# Side-chain changes in a nanobody against 1-pyrroline-5-carboxylate dehydrogenase

The site on 1-pyrroline-5-carboxylate dehydrogenase from Leptolyngbya sp. SIO1E4 posed a problem of mixed chemistry. Basic and acidic side chains lay among tryptophan, isoleucine and valine, so a binder had to cover nonpolar surface while leaving charged groups with partners or access to water.

Target sequence: MKIGMLFKHAHVYLKIRVNKVWAKQLEGQTVVELQAEEPFTTERLLIGNFDSALSVTKAALKQVNLGKRRWVNPKVAIHPLAYTEGGLSPVEKRLFWELAASAQAVDARVWEGAELSDIQVVELFQTQ

Starting nanobody (VHH): EVQLVESGGGLVQAGGSLRLSCVASGITVEDNYMAWYRQPPGNERDWVATIDDGSRYYADSVKGRFTVSRDNAKNTLYLQMNSLEPEDTATYYCWDLDDDIWGQGTLVTVSS

Modelled complex:
């Protein structure tokens, strides 16, 4: 075994829509889109049922990993794409951060705005 | 200081072959996620290939024609490009995703 092998984490771009999650793992370029079995969106909140959102998010992250154990704890960029008019409140930002963290992300960044390129996803993790 | 240096680009006729190299310093290619991206003229950078612990991944447009590899003793990443087509014309970059470090790029021009 080589001494000094660095621990590394894959990058995932996670887009959240009404009762649906889309995930792209940048290193392998795999894409998964899953519909929640139990709805997580309510009339007022994109994530109204946290446990349901967490369940489908974990499933998406597991599938996008292609079964590789070393990709289990990714850096996750979370991008809500619904219920965002007027911008996210601090409570909503914390909620999305908690979703990624509960799904075993090693680092999580909540994004608002235009959809990100691969380069932009990686750049999110190079800033505070 | 981390540096990545690509080389091996040039002008080639359609159907031809080139091998690109990316020599790394300040990091170990074996220990990092390393990928090839390319930027066609007037376009954004697109993913080409990734190598990870002996697994190799390719964009659909290059599968069967391109091979990514590495030589850990030389700390070098390679891209073997066969059966080149005019649409492969681009500047090719190696990217260390973990550190967000790019090489300067090497230009490949494929003439018809």
């Amino acid at each position: 075994m080589k001494i000094g092998m660095l621990f590394k984490h894959a990058h995932v771009y996670l887009k959240i829509r009404v009762n649906k999650v889309w995930a792209k793992q940048l290193e392998g370029q795999t894409v998964v889109e899953l519909q929640a079995e139990e709805p997580f969106t309510t009339e007022r909140l994109l994530i109204g049922n946290f446990d349901s959102a967490l369940s489908v998010t974990k499933a998406a992250l597991k599938q996008v990993n292609l079964g590789k154990r070393r990709w289990v704890n990714p850096k996750v960029a979370i991008h809500p794409l619904a219920y965002t008019e007027g911008g996210l409140s601090p409570v909503e930002k914390r909620l999305f951060w908690e979703l990624a963290a509960s799904a075993q992300a090693v680092d999580a960044r909540v994004w608002e705005g235009a959809e990100l390129s691969d380069i932009q996803v990686v750049e999110l993790f190079q800033t505070q | 200081e981390v540096q990545l240096v690509e080389s091996g680009g040039g002008l080639v006729q359609a159907g031809g072959s080139l091998r690109l190299s990316c020599v790394a310093s300040g990091i170990t290619v074996e220990d990092n996620y390393m990928a090839w991206y390319r930027q066609p003229p007037g376009n954004e950078r697109d993913w080409v290939a990734t190598i990870d612990d002996g697994s190799r991944y390719y964009a659909d447009s290059v599968k069967g024609r391109f091979t990514v590899s590495r030589d850990n003793a030389k700390n070098t990443l390679y891209l073997q490009m066969n059966s080149l087509e005019p649409e492969d014309t681009a500047t090719y970059y190696c990217w260390d995703l973990d550190d967000d470090i790019w090489g300067q790029g090497t230009l490949v021009t494929v003439s018809s």

All structures and shifts in binding came from computational prediction, and none was measured. Numbering runs sequentially along each chain, without an antibody scheme, and residues belong to the binder unless assigned to the target. Each step was compared with the parent sequence, the best design up to that point.

## Step 1. Threonine 50 to serine and tyrosine 57 to threonine

Both changes shortened CDR2 side chains. Thr50 had hydrogen-bonded to the backbone of target Glu27, while Tyr57 had lain against target Gly28 and Trp71 and hydrogen-bonded to target Lys68. Predicted affinity decreased. The variant could not be placed reliably, although loss of aromatic packing was a plausible cost.

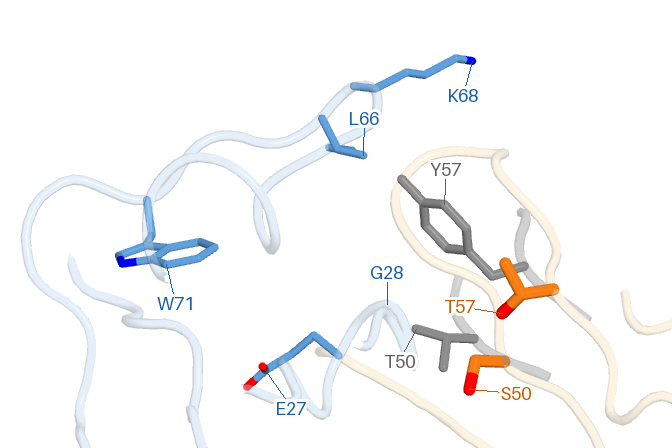
Tyrosine 57 to threonine and threonine 50 to serine, with old side chains gray, new ones orange, and target Glu27, Gly28, Lys68 and Trp71 blue. Dashes in these pictures mark polar contacts in a single prediction; the text follows the consensus of the predictions, so the two can differ.

## Step 2. Aspartate 52 to histidine and aspartate 100 to asparagine

Two carboxylates were removed. Asp52 in CDR2 had formed salt bridges with target Lys68 and Arg70, and Asp100 in CDR3 had touched target Val122 and Gln126. The calculation disfavored the pair. No dependable structure emerged, but histidine probably could not replace the charge pairing.

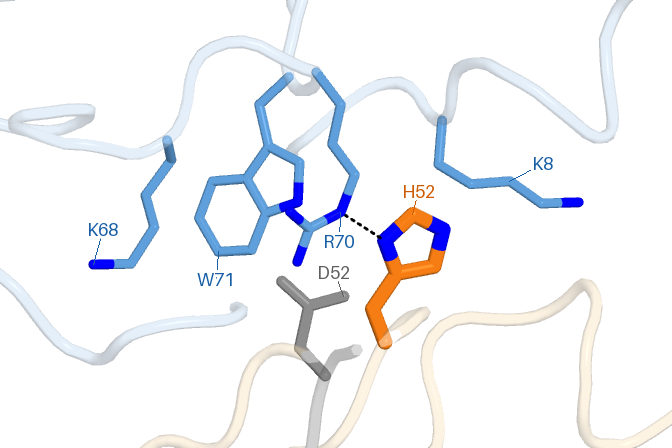
Aspartate 52 to histidine, beside target Lys68, Arg70 and Trp71.

## Step 3. Aspartate 98 to leucine and aspartate 99 to serine

Neutral residues replaced two CDR3 acids: Asp98, which had rested against target Lys8, and Asp99, which had grazed target Gln126. Predicted affinity fell. The new contacts were uncertain, though removing negative charge near the lysine may have contributed.

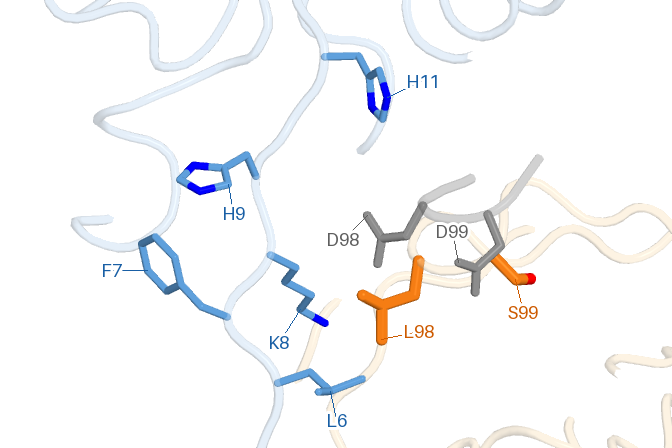
Aspartate 98 to leucine and aspartate 99 to serine, overlaid on the parent's pose near target Lys8, His9 and His11.

## Step 4. Asparagine 32 to threonine and aspartate 99 to glutamate

These changes lay at the rim, where Asn32 in CDR1 had only brushed target Lys8, as Asp99 had target Gln126. The variant was disfavored by the calculation. Its placement was unresolved, and such marginal contacts did not explain the result.

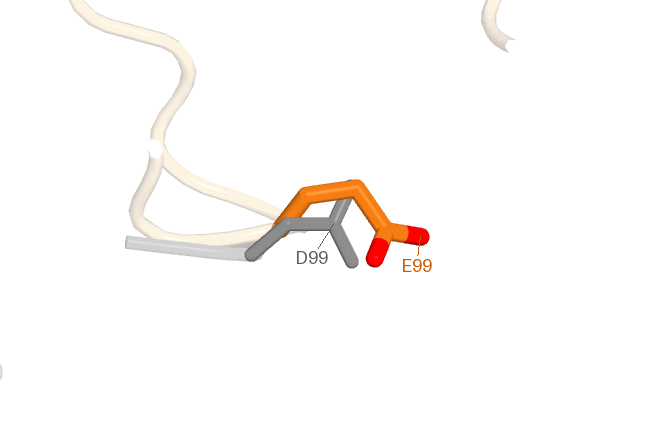
Aspartate 99 to glutamate, overlaid on the parent's pose, with no target residue close enough to draw.

## Step 5. Tyrosine 33 to histidine and aspartate 100 to asparagine

A smaller ring replaced Tyr33 in CDR1, which had contacted target Lys8, His9, Glu27 and Trp71, hydrogen-bonding to the last. An amide replaced Asp100, which had sat near the like charge of target Glu123. Predicted affinity increased greatly, and this variant became the parent sequence.

His33 kept the contacts other than target Trp71, and Asn100 still lay against target Val122 and Gln126. Elsewhere, Glu30 lost its salt bridge to target Lys2, and Tyr57 its hydrogen bond to target Lys68. Relief of repulsion and an easier fit for the ring were both plausible causes. Neither was isolated, and Asn100 had also been part of the disfavored pair in step 2.

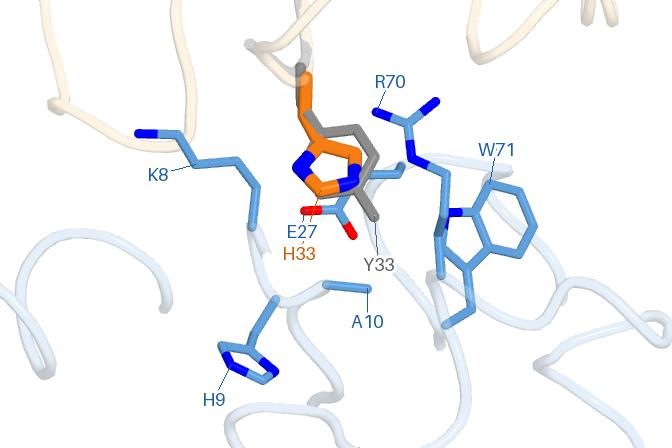
Tyrosine 33 to histidine, among target Lys8, His9, Glu27 and Trp71.

## Step 6. Serine 55 to glycine and aspartate 98 to glutamate

This step removed the CDR2 hydroxyl that had hydrogen-bonded to target Lys68 and lengthened the acid beside target Lys8. The calculation strongly disfavored it and gave no trustworthy arrangement. The missing hydroxyl or a more flexible loop may have been responsible, as may the longer acid.

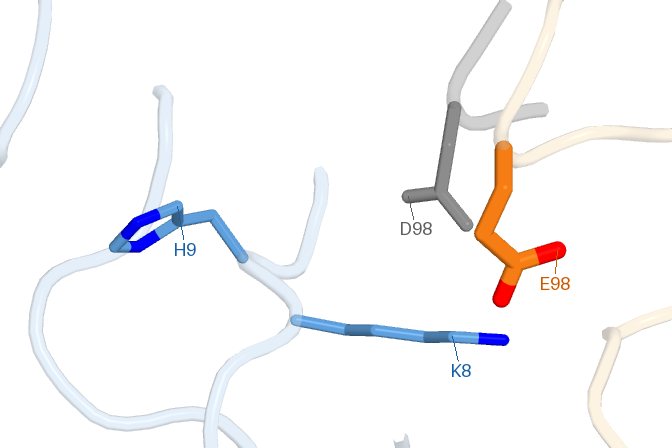
Aspartate 98 to glutamate, near target Lys8 and His9.

## Step 7. Threonine 50 to serine and tyrosine 57 to tryptophan

Thr50, which had both touched and hydrogen-bonded to target Glu27, gave up its methyl group, while the ring against target Trp71 was enlarged. Predicted affinity dropped sharply. Ser50 kept the hydrogen bond but lost the packing, and Trp57 reached target Gly28, Lys68 and Trp71. The methyl may have mattered, or the indole may have fitted poorly despite its wider reach.

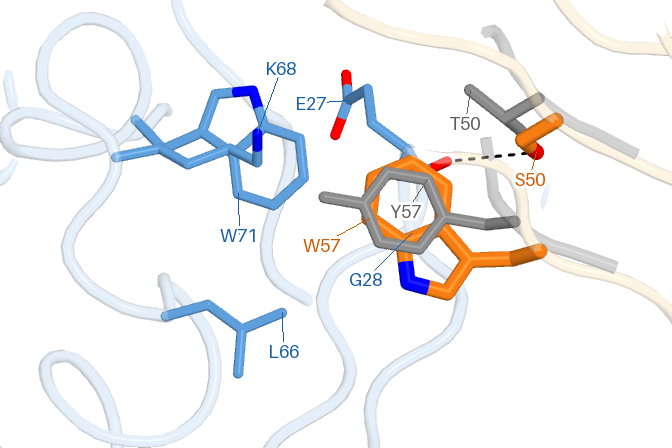
Tyrosine 57 to tryptophan and threonine 50 to serine, with target Glu27, Gly28, Lys68 and Trp71.

## Step 8. Serine 55 to asparagine and asparagine 100 to serine

Ser55 had hydrogen-bonded to target Lys68, and Asn100 had spanned target Val122 and Gln126. Exchanging them lowered predicted affinity. Asn55 only skimmed the lysine, Ser100 no longer reached the valine, and His33 lost contact with target His9. Both positions therefore seemed to depend on size as well as polarity.

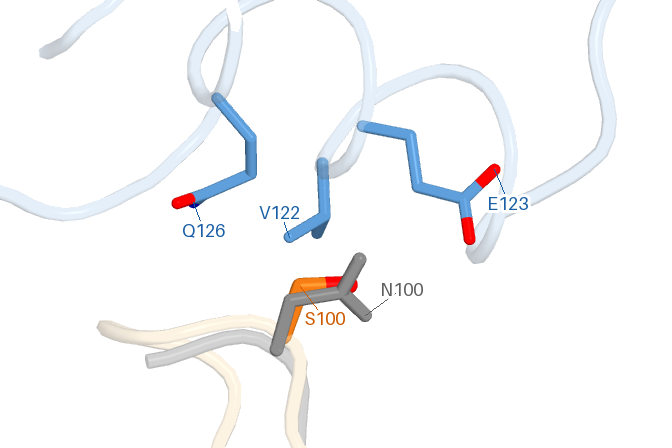
Asparagine 100 to serine, beside target Val122, Glu123 and Gln126.

## Step 9. Aspartate 52 to histidine and aspartate 53 to lysine

Both CDR2 acids had faced target Arg70, Asp52 through a salt bridge and Asp53 through packing. Their replacement was heavily disfavored by the calculation. No reliable complex was obtained, but as in step 2, loss of the Asp52 carboxylate beside a basic patch was a likely cause.

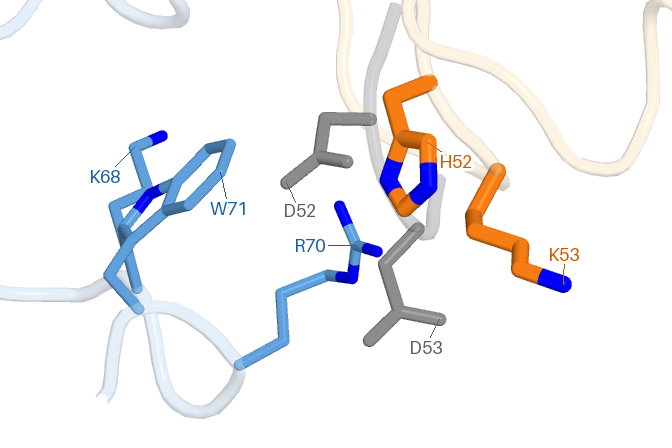
Aspartate 52 to histidine and aspartate 53 to lysine, near target Lys68, Arg70 and Trp71.

## Step 10. Aspartate 52 to glutamate and leucine 97 to proline

The acid engaging target Arg70 and Trp71 was lengthened, and proline replaced Leu97, which had lain against target Glu27. A large decrease in predicted affinity followed, with the geometry left uncertain. Glutamate may have overshot the salt bridge, or proline may have distorted the CDR3 backbone.

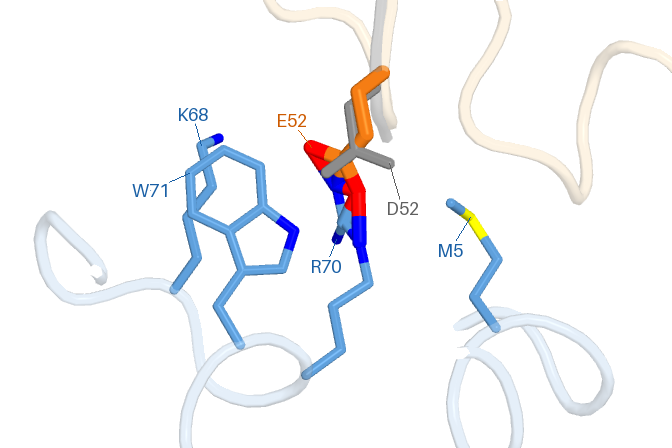
Aspartate 52 to glutamate, with target Met5, Lys68, Arg70 and Trp71.

## Step 11. Aspartate 53 to lysine and leucine 97 to isoleucine

This step reversed the charge of a residue touching target Arg70 and moved the branch point of the one touching target Glu27. The calculation favored the pair, and both changes entered the parent sequence.

Lys53 lay against target Arg70 despite their like charges, and Ile97 kept the leucine's contact. His33 gained packing and a hydrogen bond with target Trp71 while losing target His9. The benefit may thus have been indirect, through a reseated histidine, and could not be assigned to either change alone.

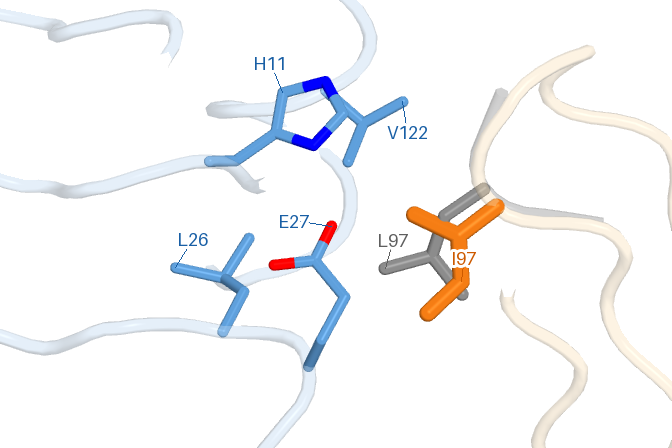
Leucine 97 to isoleucine, among target His11, Leu26, Glu27 and Val122.

## Step 12. Asparagine 32 to aspartate and asparagine 100 to aspartate

Two amides became acids. Asn32 had lightly touched target Lys8 and Arg70, and Asn100 had rested on target Val122 and Gln126. Predicted affinity decreased steeply. The new contacts could not be established, but renewed repulsion from target Glu123 would be consistent with step 5.

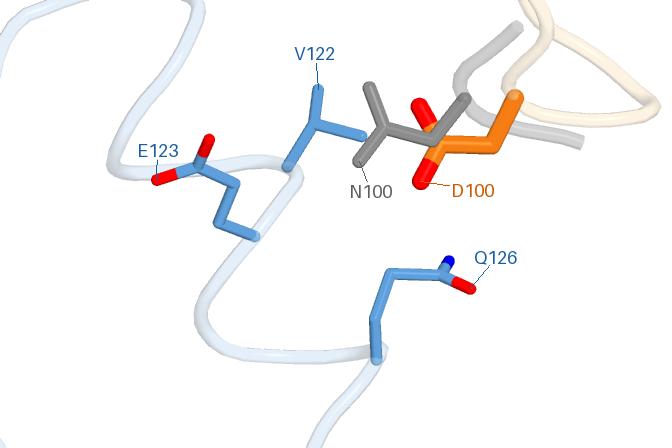
Asparagine 100 to aspartate, overlaid on the parent's pose beside target Val122, Glu123 and Gln126.

## Step 13. Histidine 33 to arginine and aspartate 52 to glutamate

Longer residues replaced His33, which had nestled among target Lys8, Glu27 and Trp71, and Asp52, then salt-bridged to target Lys68 and Arg70. This variant was strongly disfavored by the calculation and had no well-defined placement. Crowding around the target tryptophan was one possible explanation.

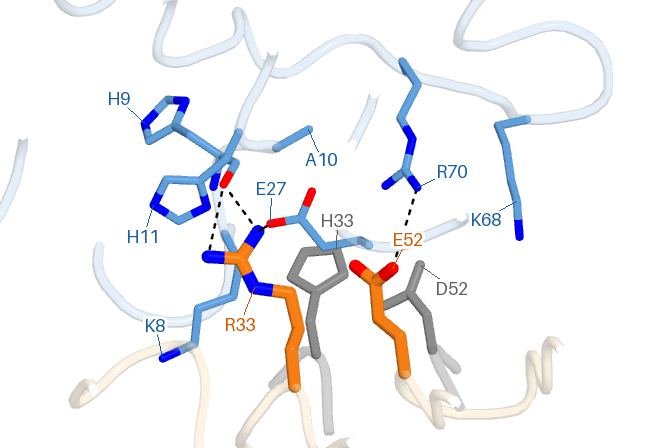
Histidine 33 to arginine and aspartate 52 to glutamate, with target Lys8, Glu27, Lys68 and Arg70.

## Step 14. Asparagine 32 to isoleucine and aspartate 98 to isoleucine

Nonpolar side chains replaced Asn32, at the fringe of target Lys8 and Arg70, and Asp98, which had contacted that lysine. The loss of predicted affinity was large. Although no firm structure resulted, hydrocarbon groups were probably poor neighbors for these charges, as step 3 had also suggested.

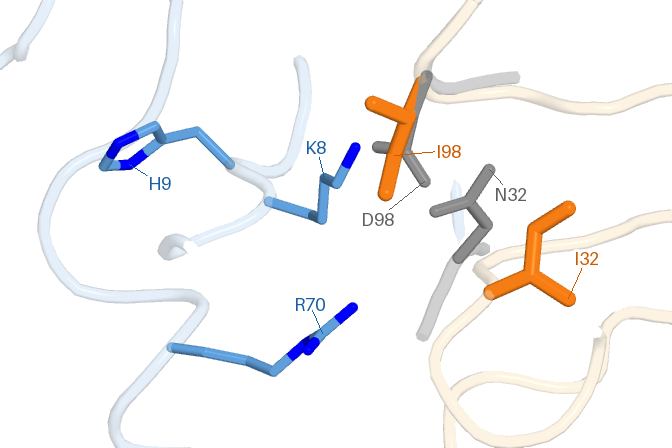
Aspartate 98 to isoleucine and asparagine 32 to isoleucine, overlaid on the parent's pose near target Lys8, His9 and Arg70.

## Step 15. Lysine 53 to arginine and tyrosine 57 to glutamine

Before these CDR2 changes, Lys53 had leaned on target Arg70, and Tyr57 on target Gly28 and Trp71. Predicted affinity declined. Arg53 made no persistent contact, and Gln57 scarcely reached the glycine. The hydrogen bonds from Asp31 to target Arg70 and from His33 to target Trp71 also disappeared, suggesting that weaker CDR2 packing had unsettled CDR1.

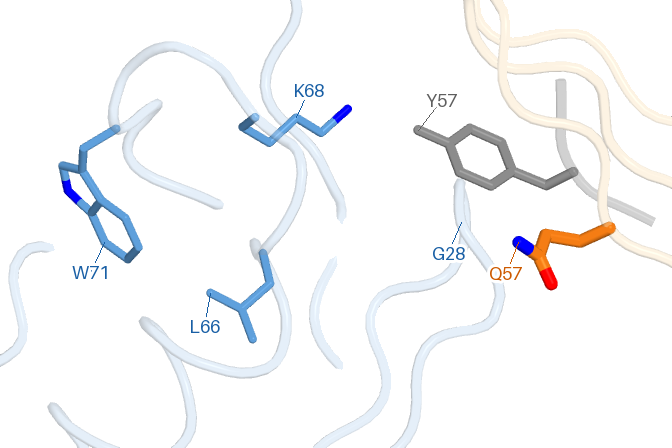
Tyrosine 57 to glutamine, near target Gly28, Leu66, Lys68 and Trp71.

## Step 16. Lysine 53 to tyrosine and isoleucine 97 to lysine

A ring replaced the lysine against target Arg70, and a cation replaced the isoleucine against target Glu27. The calculation disfavored the pair by a wide margin. Tyr53 still touched the arginine, while Lys97 hydrogen-bonded to the backbone of target Leu26 without forming a salt bridge to the glutamate. The same two CDR1 hydrogen bonds were lost as in step 15, which may have outweighed the new one.

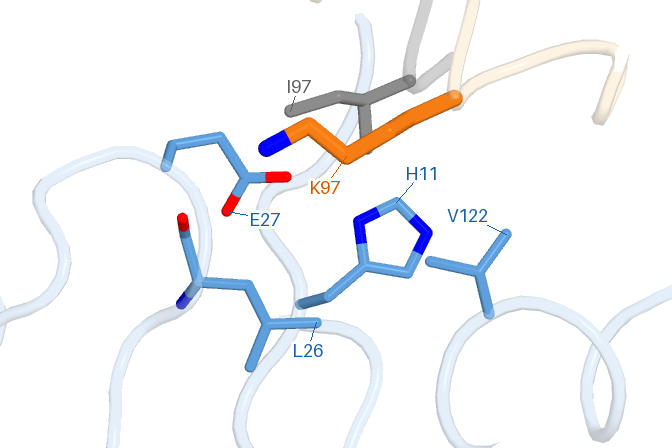
Isoleucine 97 to lysine, with target His11, Leu26, Glu27 and Val122.

## Step 17. Aspartate 31 to glutamine and aspartate 98 to glutamate

Both side chains were lengthened. Asp31 in CDR1 had touched target Met5 and made a backbone hydrogen bond to target Arg70, and Asp98 had adjoined target Lys8. Predicted affinity was much lower. Glu98 kept its contact, but Gln31 held none steadily, His33 left target Lys8, and Tyr57 left target Trp71. The added length may have displaced neighboring residues.

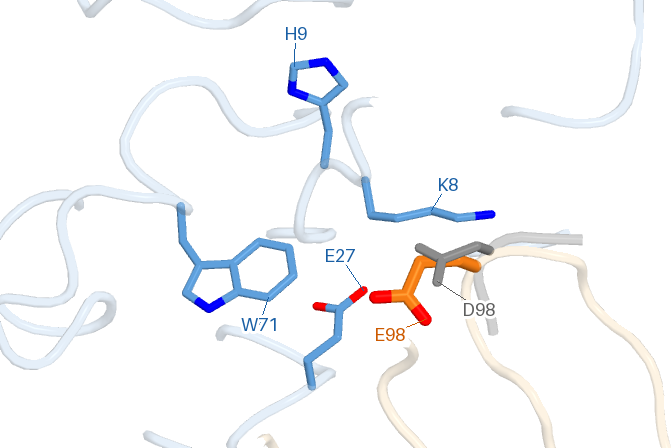
Aspartate 98 to glutamate, with target Lys8, His9, Glu27 and Trp71.

## Step 18. Lysine 53 to tryptophan and isoleucine 97 to tyrosine

Large aromatics replaced the residues contacting target Arg70 and Glu27. They were strongly disfavored by the calculation. The complex could not be modelled with confidence, so excess bulk remained only a possible reason.

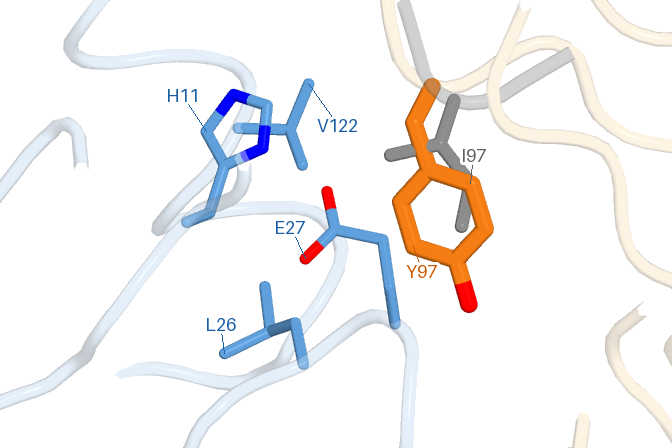
Isoleucine 97 to tyrosine, near target His11, Leu26, Glu27 and Val122.

## The resulting design and the preferences of the site

The best design was the step 11 variant, whose predicted affinity was far above that of the start. It carried tyrosine 33 to histidine, aspartate 53 to lysine, leucine 97 to isoleucine and aspartate 100 to asparagine, and its interface was predicted with confidence.

Final sequence: EVQLVESGGGLVQAGGSLRLSCVASGITVEDNHMAWYRQPPGNERDWVATIDKGSRYYADSVKGRFTVSRDNAKNTLYLQMNSLEPEDTATYYCWDIDDNIWGQGTLVTVSS

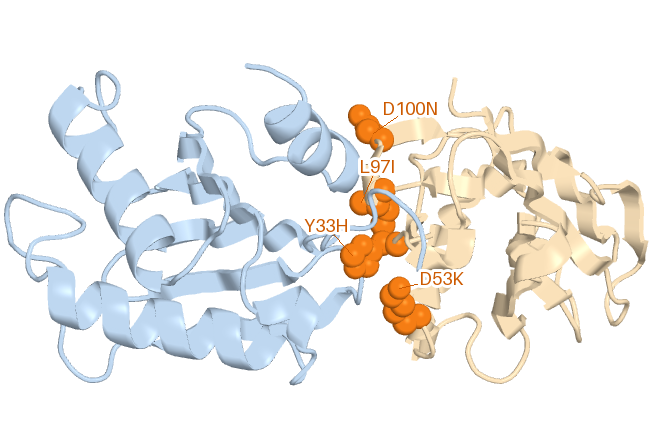
The whole final complex, with the target pale blue, the binder pale orange, and side chains that differ from the start as orange spheres.

Because changes came in pairs, preferences at single positions remained inferences. Around target Trp71, the predictions favored a compact polar ring in His33, tyrosine at 57, and a short acid, Asp52, paired with target Lys68 and Arg70. They also favored the hydroxyls of Thr50 and Ser55, aspartate at 31 and 98, a branched aliphatic residue at 97, and a neutral amide at 100 near target Glu123. Lysine was accommodated at 53 beside target Arg70, so charge alone was an incomplete guide.

The framework supplied the rest of the interface, with Tyr37 on target Asp118, Trp47 on target Gln29, and Arg45 and Trp102 joining Trp95 of CDR3 around target Ile119. These positions were never varied. Among those that were, the predictions favored avoiding neutralized or lengthened acids at 52 and 98, loss of the ring at 57, restored negative charge at 100, and proline, lysine or a bulky aromatic at 97.